# Side-chain choices in a minibinder for a Saprospirales cupin

A cysteine flanked by glycine and isoleucine lies in a strand of the binding site on the target, a cupin from Saprospirales. The binder is a 64-residue helical minibinder. All structures and outcomes here come from computation, not from laboratory measurement.

Target sequence: MHDTIKPTKAYWIDTETPWEPVAEGLDRQIMGFDDKIMLVKARFKTGAVGQLHKHYHSQVTYVESGEFEMTIGDDVRIIRKGDSYYIPPHEIHGCICRSPGILIDVFSPAREDFLGHEQLNLESWPAK

Starting binder: MEKEVRAFIEFIMKKPRKSPARRRQLYAGALAASGKNLAEYYASIRSLYPEFFAEFMRERRRRQ

Here is the predicted structure of the unmutated complex.
Amino acid sequence: MHDTIKPTKAYWIDTETPWEPVAEGLDRQIMGFDDKIMLVKARFKTGAVGQLHKHYHSQVTYVESGEFEMTIGDDVRIIRKGDSYYIPPHEIHGCICRSPGILIDVFSPAREDFLGHEQLNLESWPAK
Amino acid sequence: MEKEVRAFIEFIMKKPRKSPARRRQLYAGALAASGKNLAEYYASIRSLYPEFFAEFMRERRRRQ
Repeated sequence: MHDTIKPTKAYWIDTETPWEPVAEGLDRQIMGFDDKIMLVKARFKTGAVGQLHKHYHSQVTYVESGEFEMTIGDDVRIIRKGDSYYIPPHEIHGCICRSPGILIDVFSPAREDFLGHEQLNLESWPAK
Repeated sequence: MEKEVRAFIEFIMKKPRKSPARRRQLYAGALAASGKNLAEYYASIRSLYPEFFAEFMRERRRRQ
């Protein structure tokens, strides 16, 4: 299989990296990646909802700030600054932001669905 | 609030003790999607919880 992601730069500077709106009160900032790994900052305002979903990517998330009601499968836990969690592949999860903050998501492999055409090698990509 | 969202929320609340965390997340998600992208939300829930969503659709049809 050909790699689906073009080579990327080494440094990702917070003030030079755009925030992309995802939903009301929720935006994201992609902060580095290759085929094997991706780091994303997800920024939430109070009441913003990370909708329930699943993906085949393994995920570890560190809570940089804020407080969240995190749902993983049938388990719920309030998490806050300094906490982390693990999402196995295909595990249904979502969250509700209780106070404004940032979740630092790490995916393996990279979430190629977050990337635009300029970042993907579309010649090797099957139609979605 | 949209009539379809209200019907879905009423369905969620009929199962209060089995998945209280899931119920809260589903409720919050439905409100966030209301008036914006409810069809996408329903498609997502159908994909994640097909038996639960099928039960909702059966109950909705019986009320019509």

On the binder's second helix, Q25 hydrogen-bonds to the target backbone, while A21, L26, A28 and A32 make hydrophobic contacts. Binder R22, R24 and K36 form salt bridges with target D74, E69 and E24, respectively, and binder Y41, L48 and Y49 add further packing. Each variant is made from and compared with the reference, the best design so far.

## R22M, Q25I and S34K

What happens when two polar helix residues become hydrophobic and a loop serine becomes lysine?

Result: Predicted binding is improved, and this variant becomes the reference. Binder I25 gives up hydrogen bonds to the backbone of target G50 and C95, but still lies against L52, G94 and C95 and adds I96, a patch that plausibly suits a nonpolar side chain. Binder K18 takes over the salt bridge to target D74 from position 22, while K34 has no lasting contact. No single substitution can be credited.

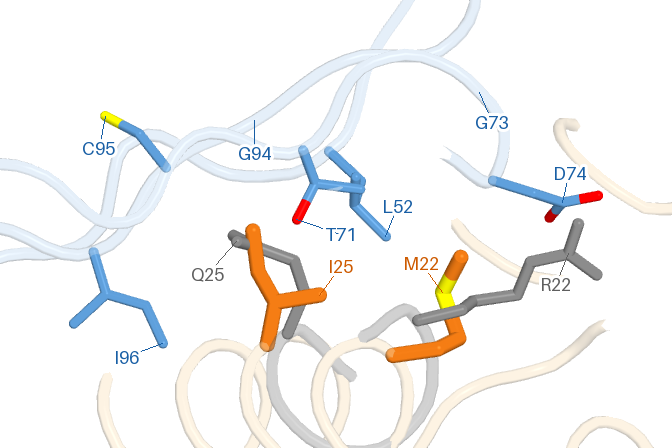
Q25I and R22M near target L52, D74 and I96, with old side chains gray, new ones orange and target residues blue. Dashes in these pictures mark polar contacts in a single prediction; a bond that most other predictions lack is treated as absent in the text.

## G29S and A32S

How do two serines fare in the second helix?

Result: Predicted affinity decreases, so the reference stays. Binder position 29 loses its backbone hydrogen bond to target Q51, and position 32 loses its faint contact with target V49 and Q51. Glycine may let the helix approach more closely.

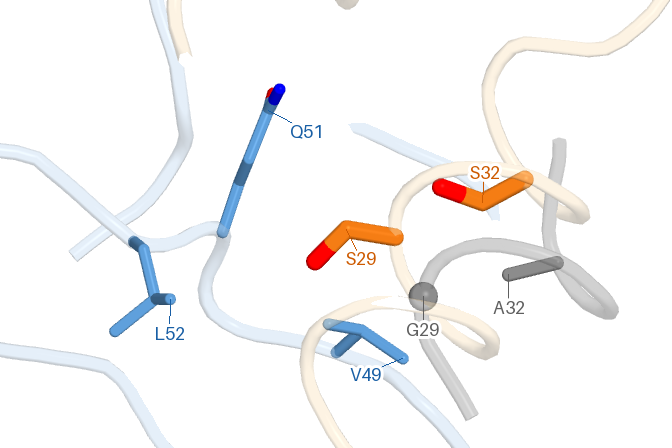
G29S and A32S beside target V49, Q51 and L52.

## K18R and M22V

What follows from arginine in the loop and valine in the helix?

Result: Predicted affinity increases, and both substitutions enter the reference. Binder R18 keeps the salt bridge to target D74 and also rests against it. Binder V22 fits against target T71 and D74, which methionine only grazed. Target D74 also gains a salt bridge from binder K15 and a backbone-to-backbone hydrogen bond with binder S19, suggesting that the pair settles the loop around this aspartate.

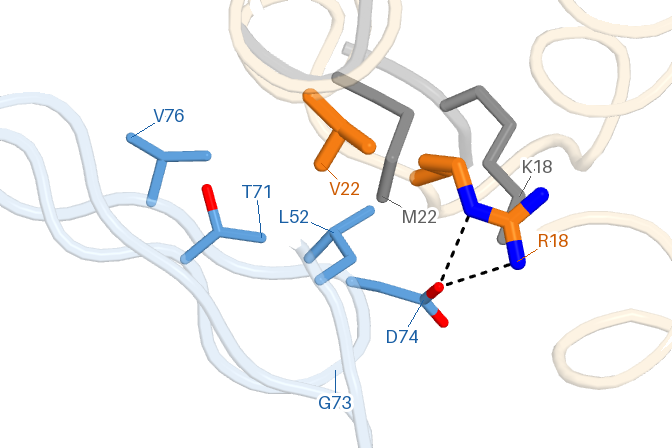
M22V and K18R near target T71, G73 and D74.

## R18N and A28L

What is the effect of a neutral loop residue and a larger helix residue?

Result: Predicted binding is greatly reduced, and the reference stands. No reliable complex is modelled, so the new contacts are unknown. Asparagine lacks the charge to pair with target D74, and leucine may crowd target I96 where alanine fits.

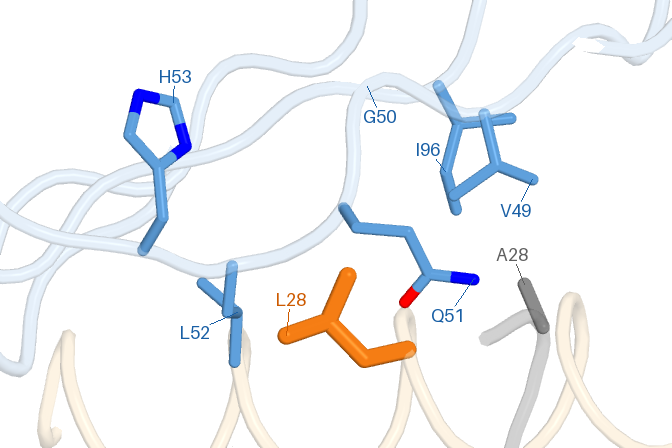
A28L laid onto the reference pose, near target V49, Q51 and I96.

## R18I, V22I and L48A

How does the binder respond to two isoleucines and a shorter side chain in its third helix?

Result: Predicted affinity decreases sharply, leaving the reference in place. Binder positions 15, 18 and 19 all release target D74, and binder I22 only brushes target T71 and G73. Binder A48 still reaches target I92 but no longer L52, H53 or K54. Either region could account for the loss.

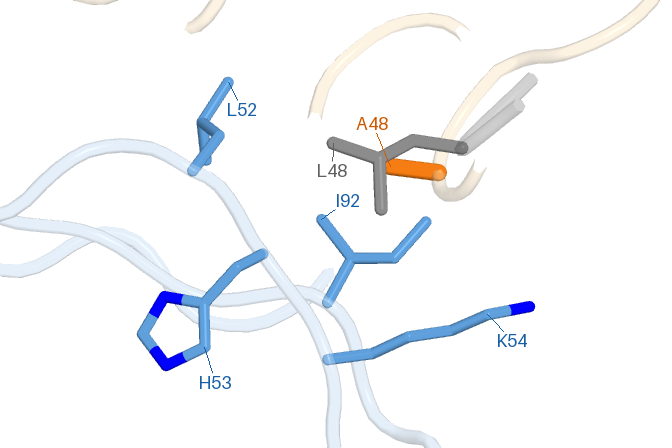
L48A with target L52, H53, K54 and I92.

## K15Q and A21N

What do amide side chains do at these positions?

Result: The variant shows much reduced predicted binding and is set aside. Binder N21 touches target V76 as alanine does, but Q15, R18 and S19 of the binder no longer engage target D74. The loop's contacts may depend on one another.

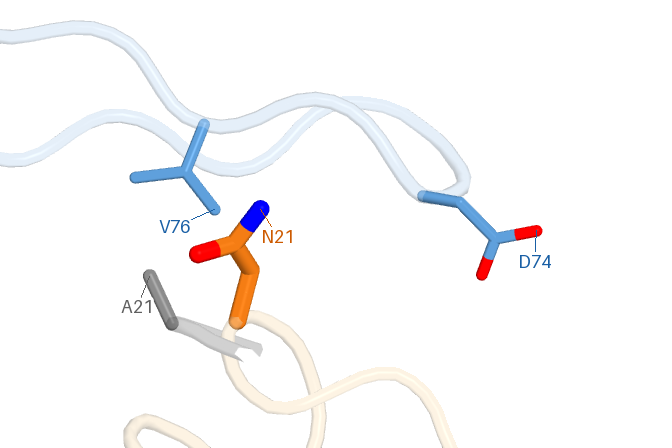
A21N beside target D74 and V76.

## S19G and L48Y

What comes of pairing a loop glycine with an aromatic ring in the third helix?

Result: There is a large decrease in predicted affinity, and neither substitution is kept. Binder Y48 meets the same target residues as leucine, while binder positions 15 and 19 lose hold of target D74. Glycine may loosen the loop, though a poor tyrosine fit is also possible.

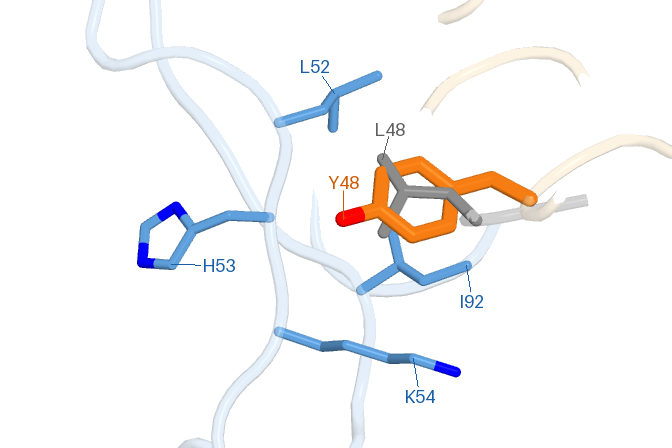
L48Y among target L52, H53, K54 and I92.

## A21L and L48Y

How does the same tyrosine fare alongside leucine at binder position 21?

Result: Predicted binding is strongly reduced, so the reference holds. The variant cannot be placed with confidence. Binder A21 normally meets target V76, and binder L48 the patch around target H53, so added bulk at either spot might push the helices away.

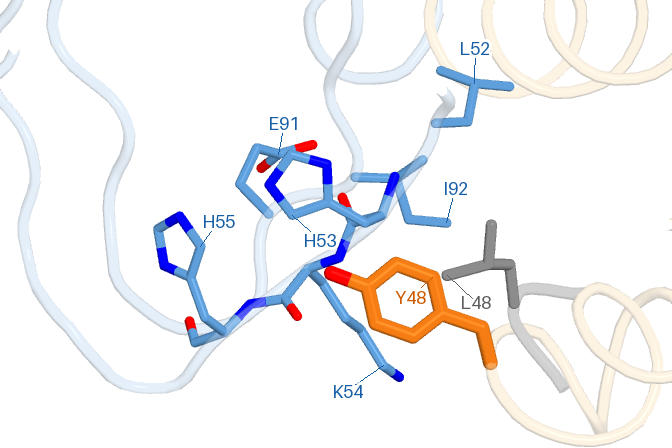
L48Y superimposed on the reference pose, near target H53, K54 and I92.

## K15L, A28P and Y41N

What if leucine enters the loop, proline the second helix and asparagine the third?

Result: Predicted affinity decreases steeply, and the variant is dropped. Its position on the target is uncertain. It removes a charge that pairs with target D74 and a ring that lies against target Q51, and proline may distort the helix facing target I96.

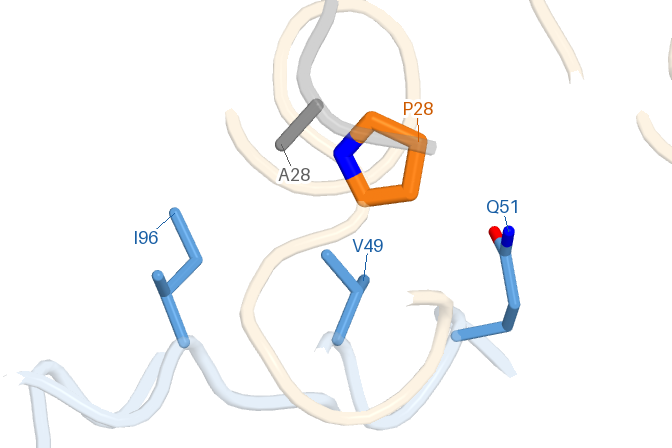
A28P laid onto the reference pose, with target V49, Q51 and I96.

## R24Q and Y49N

What happens when an arginine and a tyrosine become amides?

Result: The pair greatly reduces predicted binding and is not retained. No dependable pose emerges. Glutamine cannot reproduce the salt bridge from binder R24 to target E69, and asparagine probably covers target I92 less well than binder Y49 does.

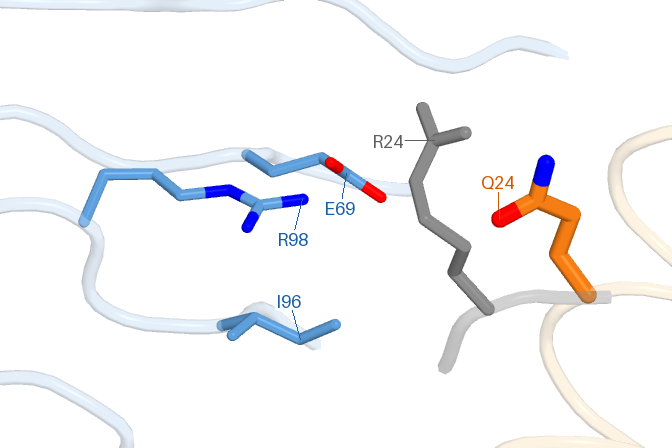
R24Q overlaid on the reference pose, near target E69, I96 and R98.

## R17G, R18F and I25Q

What follows when glutamine returns and two loop arginines are replaced?

Result: Predicted affinity falls far below that of the reference, which stays. Binder Q25 regains its hydrogen bonds to the backbone of target G50 and C95 but loses target T71 and I96. Binder G17 and F18 make no stable contact, and the loop's salt bridges and hydrogen bond to target D74 disappear. The restored bonds apparently do not offset these losses.

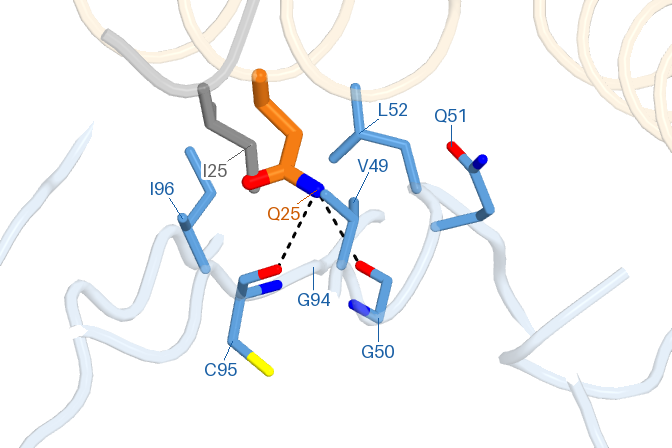
I25Q with target G50, L52, C95 and I96.

## S19D, L48E and Y49V

How do two acidic residues and a valine affect the design?

Result: Predicted binding is heavily reduced, and nothing carries forward. Without a trustworthy pose, the reasons are tentative. Binder D19 may repel target D74, E48 of the binder brings charge to a partly hydrophobic patch, and valine offers target I92 less surface than tyrosine.

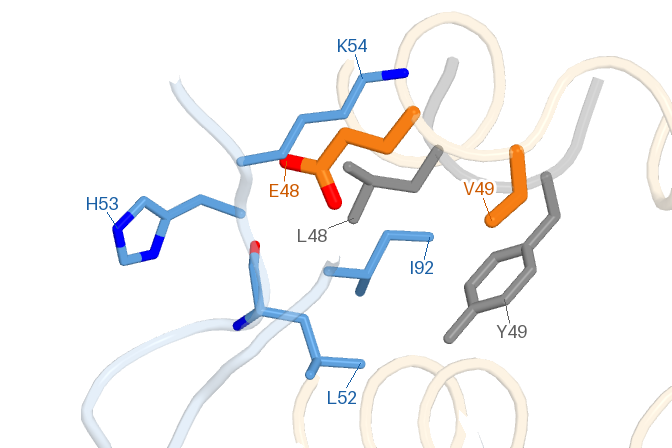
L48E and Y49V laid onto the reference pose, near target L52, K54 and I92.

## S19M, I25Y and A28F

What do a loop methionine and two aromatic helix residues bring?

Result: A large decrease in predicted affinity leaves the reference as it is. The binding arrangement is unresolved. Binder I25 and A28 both adjoin target I96 in the reference, so two rings may overfill that space. Methionine might also disturb the backbone bond to target D74.

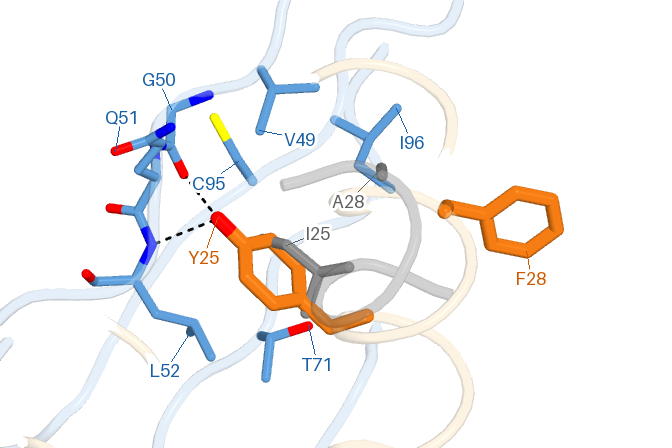
I25Y and A28F near target L52, C95 and I96.

## R18K and V22L

What is the outcome of two chemically conservative substitutions?

Result: Predicted binding is greatly reduced, and the reference is retained. Binder K18 keeps a salt bridge to target D74, but binder L22 leaves target T71 and D74 and merely skims L52. Binder K15 and S19 also lose target D74. Shape seems to matter here even when charge and hydrophobicity are preserved.

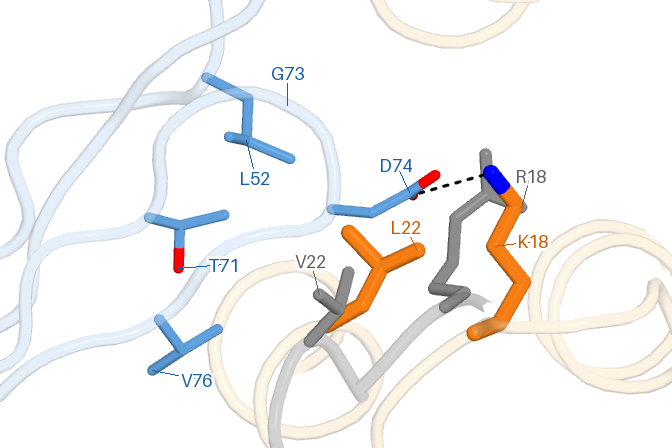
V22L and R18K with target L52, T71 and D74.

## G29A and L48R

What if glycine gains a methyl group and leucine becomes arginine?

Result: Predicted affinity decreases sharply, so both are discarded. No convincing complex is obtained. The methyl could hinder the approach of the binder backbone to target Q51, and arginine would bring positive charge near target K54.

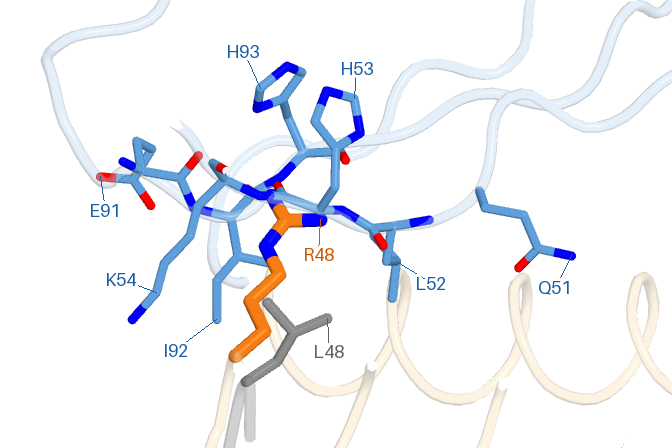
L48R superimposed on the reference pose, near target H53, K54 and I92.

## K15R and A28I

How does a different basic loop residue fare with a branched helix residue?

Result: Predicted binding is much reduced, and the reference remains. The variant has no reliable placement. Arginine preserves the charge that pairs with target D74, so crowding at target I96 is a plausible cause, although the two substitutions are not tested separately.

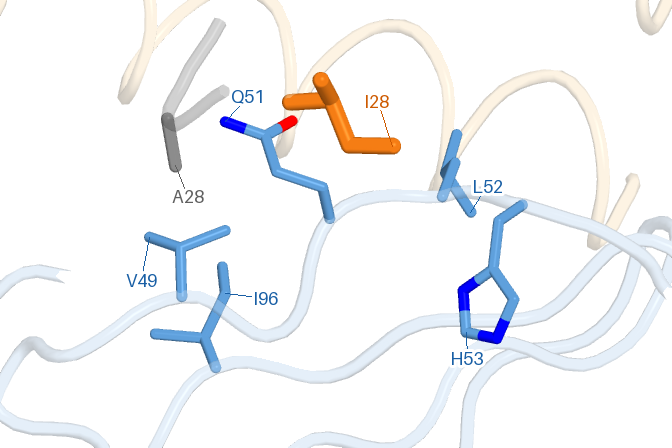
A28I laid onto the reference pose, near target V49, Q51 and I96.

## What this target wants from a binder

The best design carries K18R, R22V, Q25I and S34K relative to the start, and its predicted binding is greatly improved, with a confidently modelled interface.

Final binder: MEKEVRAFIEFIMKKPRRSPAVRRILYAGALAAKGKNLAEYYASIRSLYPEFFAEFMRERRRRQ

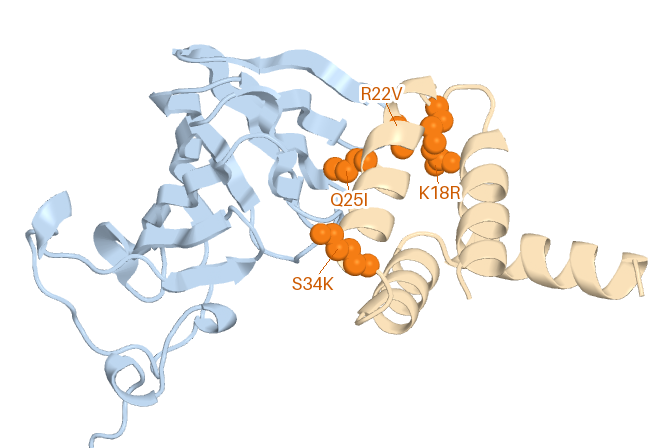
The final complex, with the target pale blue, the binder pale orange and side chains that differ from the start as orange spheres.

The predictions favor a binder loop that surrounds target D74 with the positive charges of K15 and R18 and the backbone of S19, with a compact V22 nearby. They favor aliphatic binder I25 against target L52, T71, G94, C95 and I96, and small residues at binder positions 21, 28 and 29. Binder R24 pairs with target E69, while binder L26, Y41, L48 and Y49 supply nonpolar and aromatic surface along target Q51 to K54 and I92.

The predictions disfavor variants that strip the loop's positive charge, enlarge binder positions 21, 22, 28 or 29, replace binder R24 and Y49, or make binder position 48 tiny, aromatic or charged. Because every variant combines substitutions, each preference at a single position remains an inference.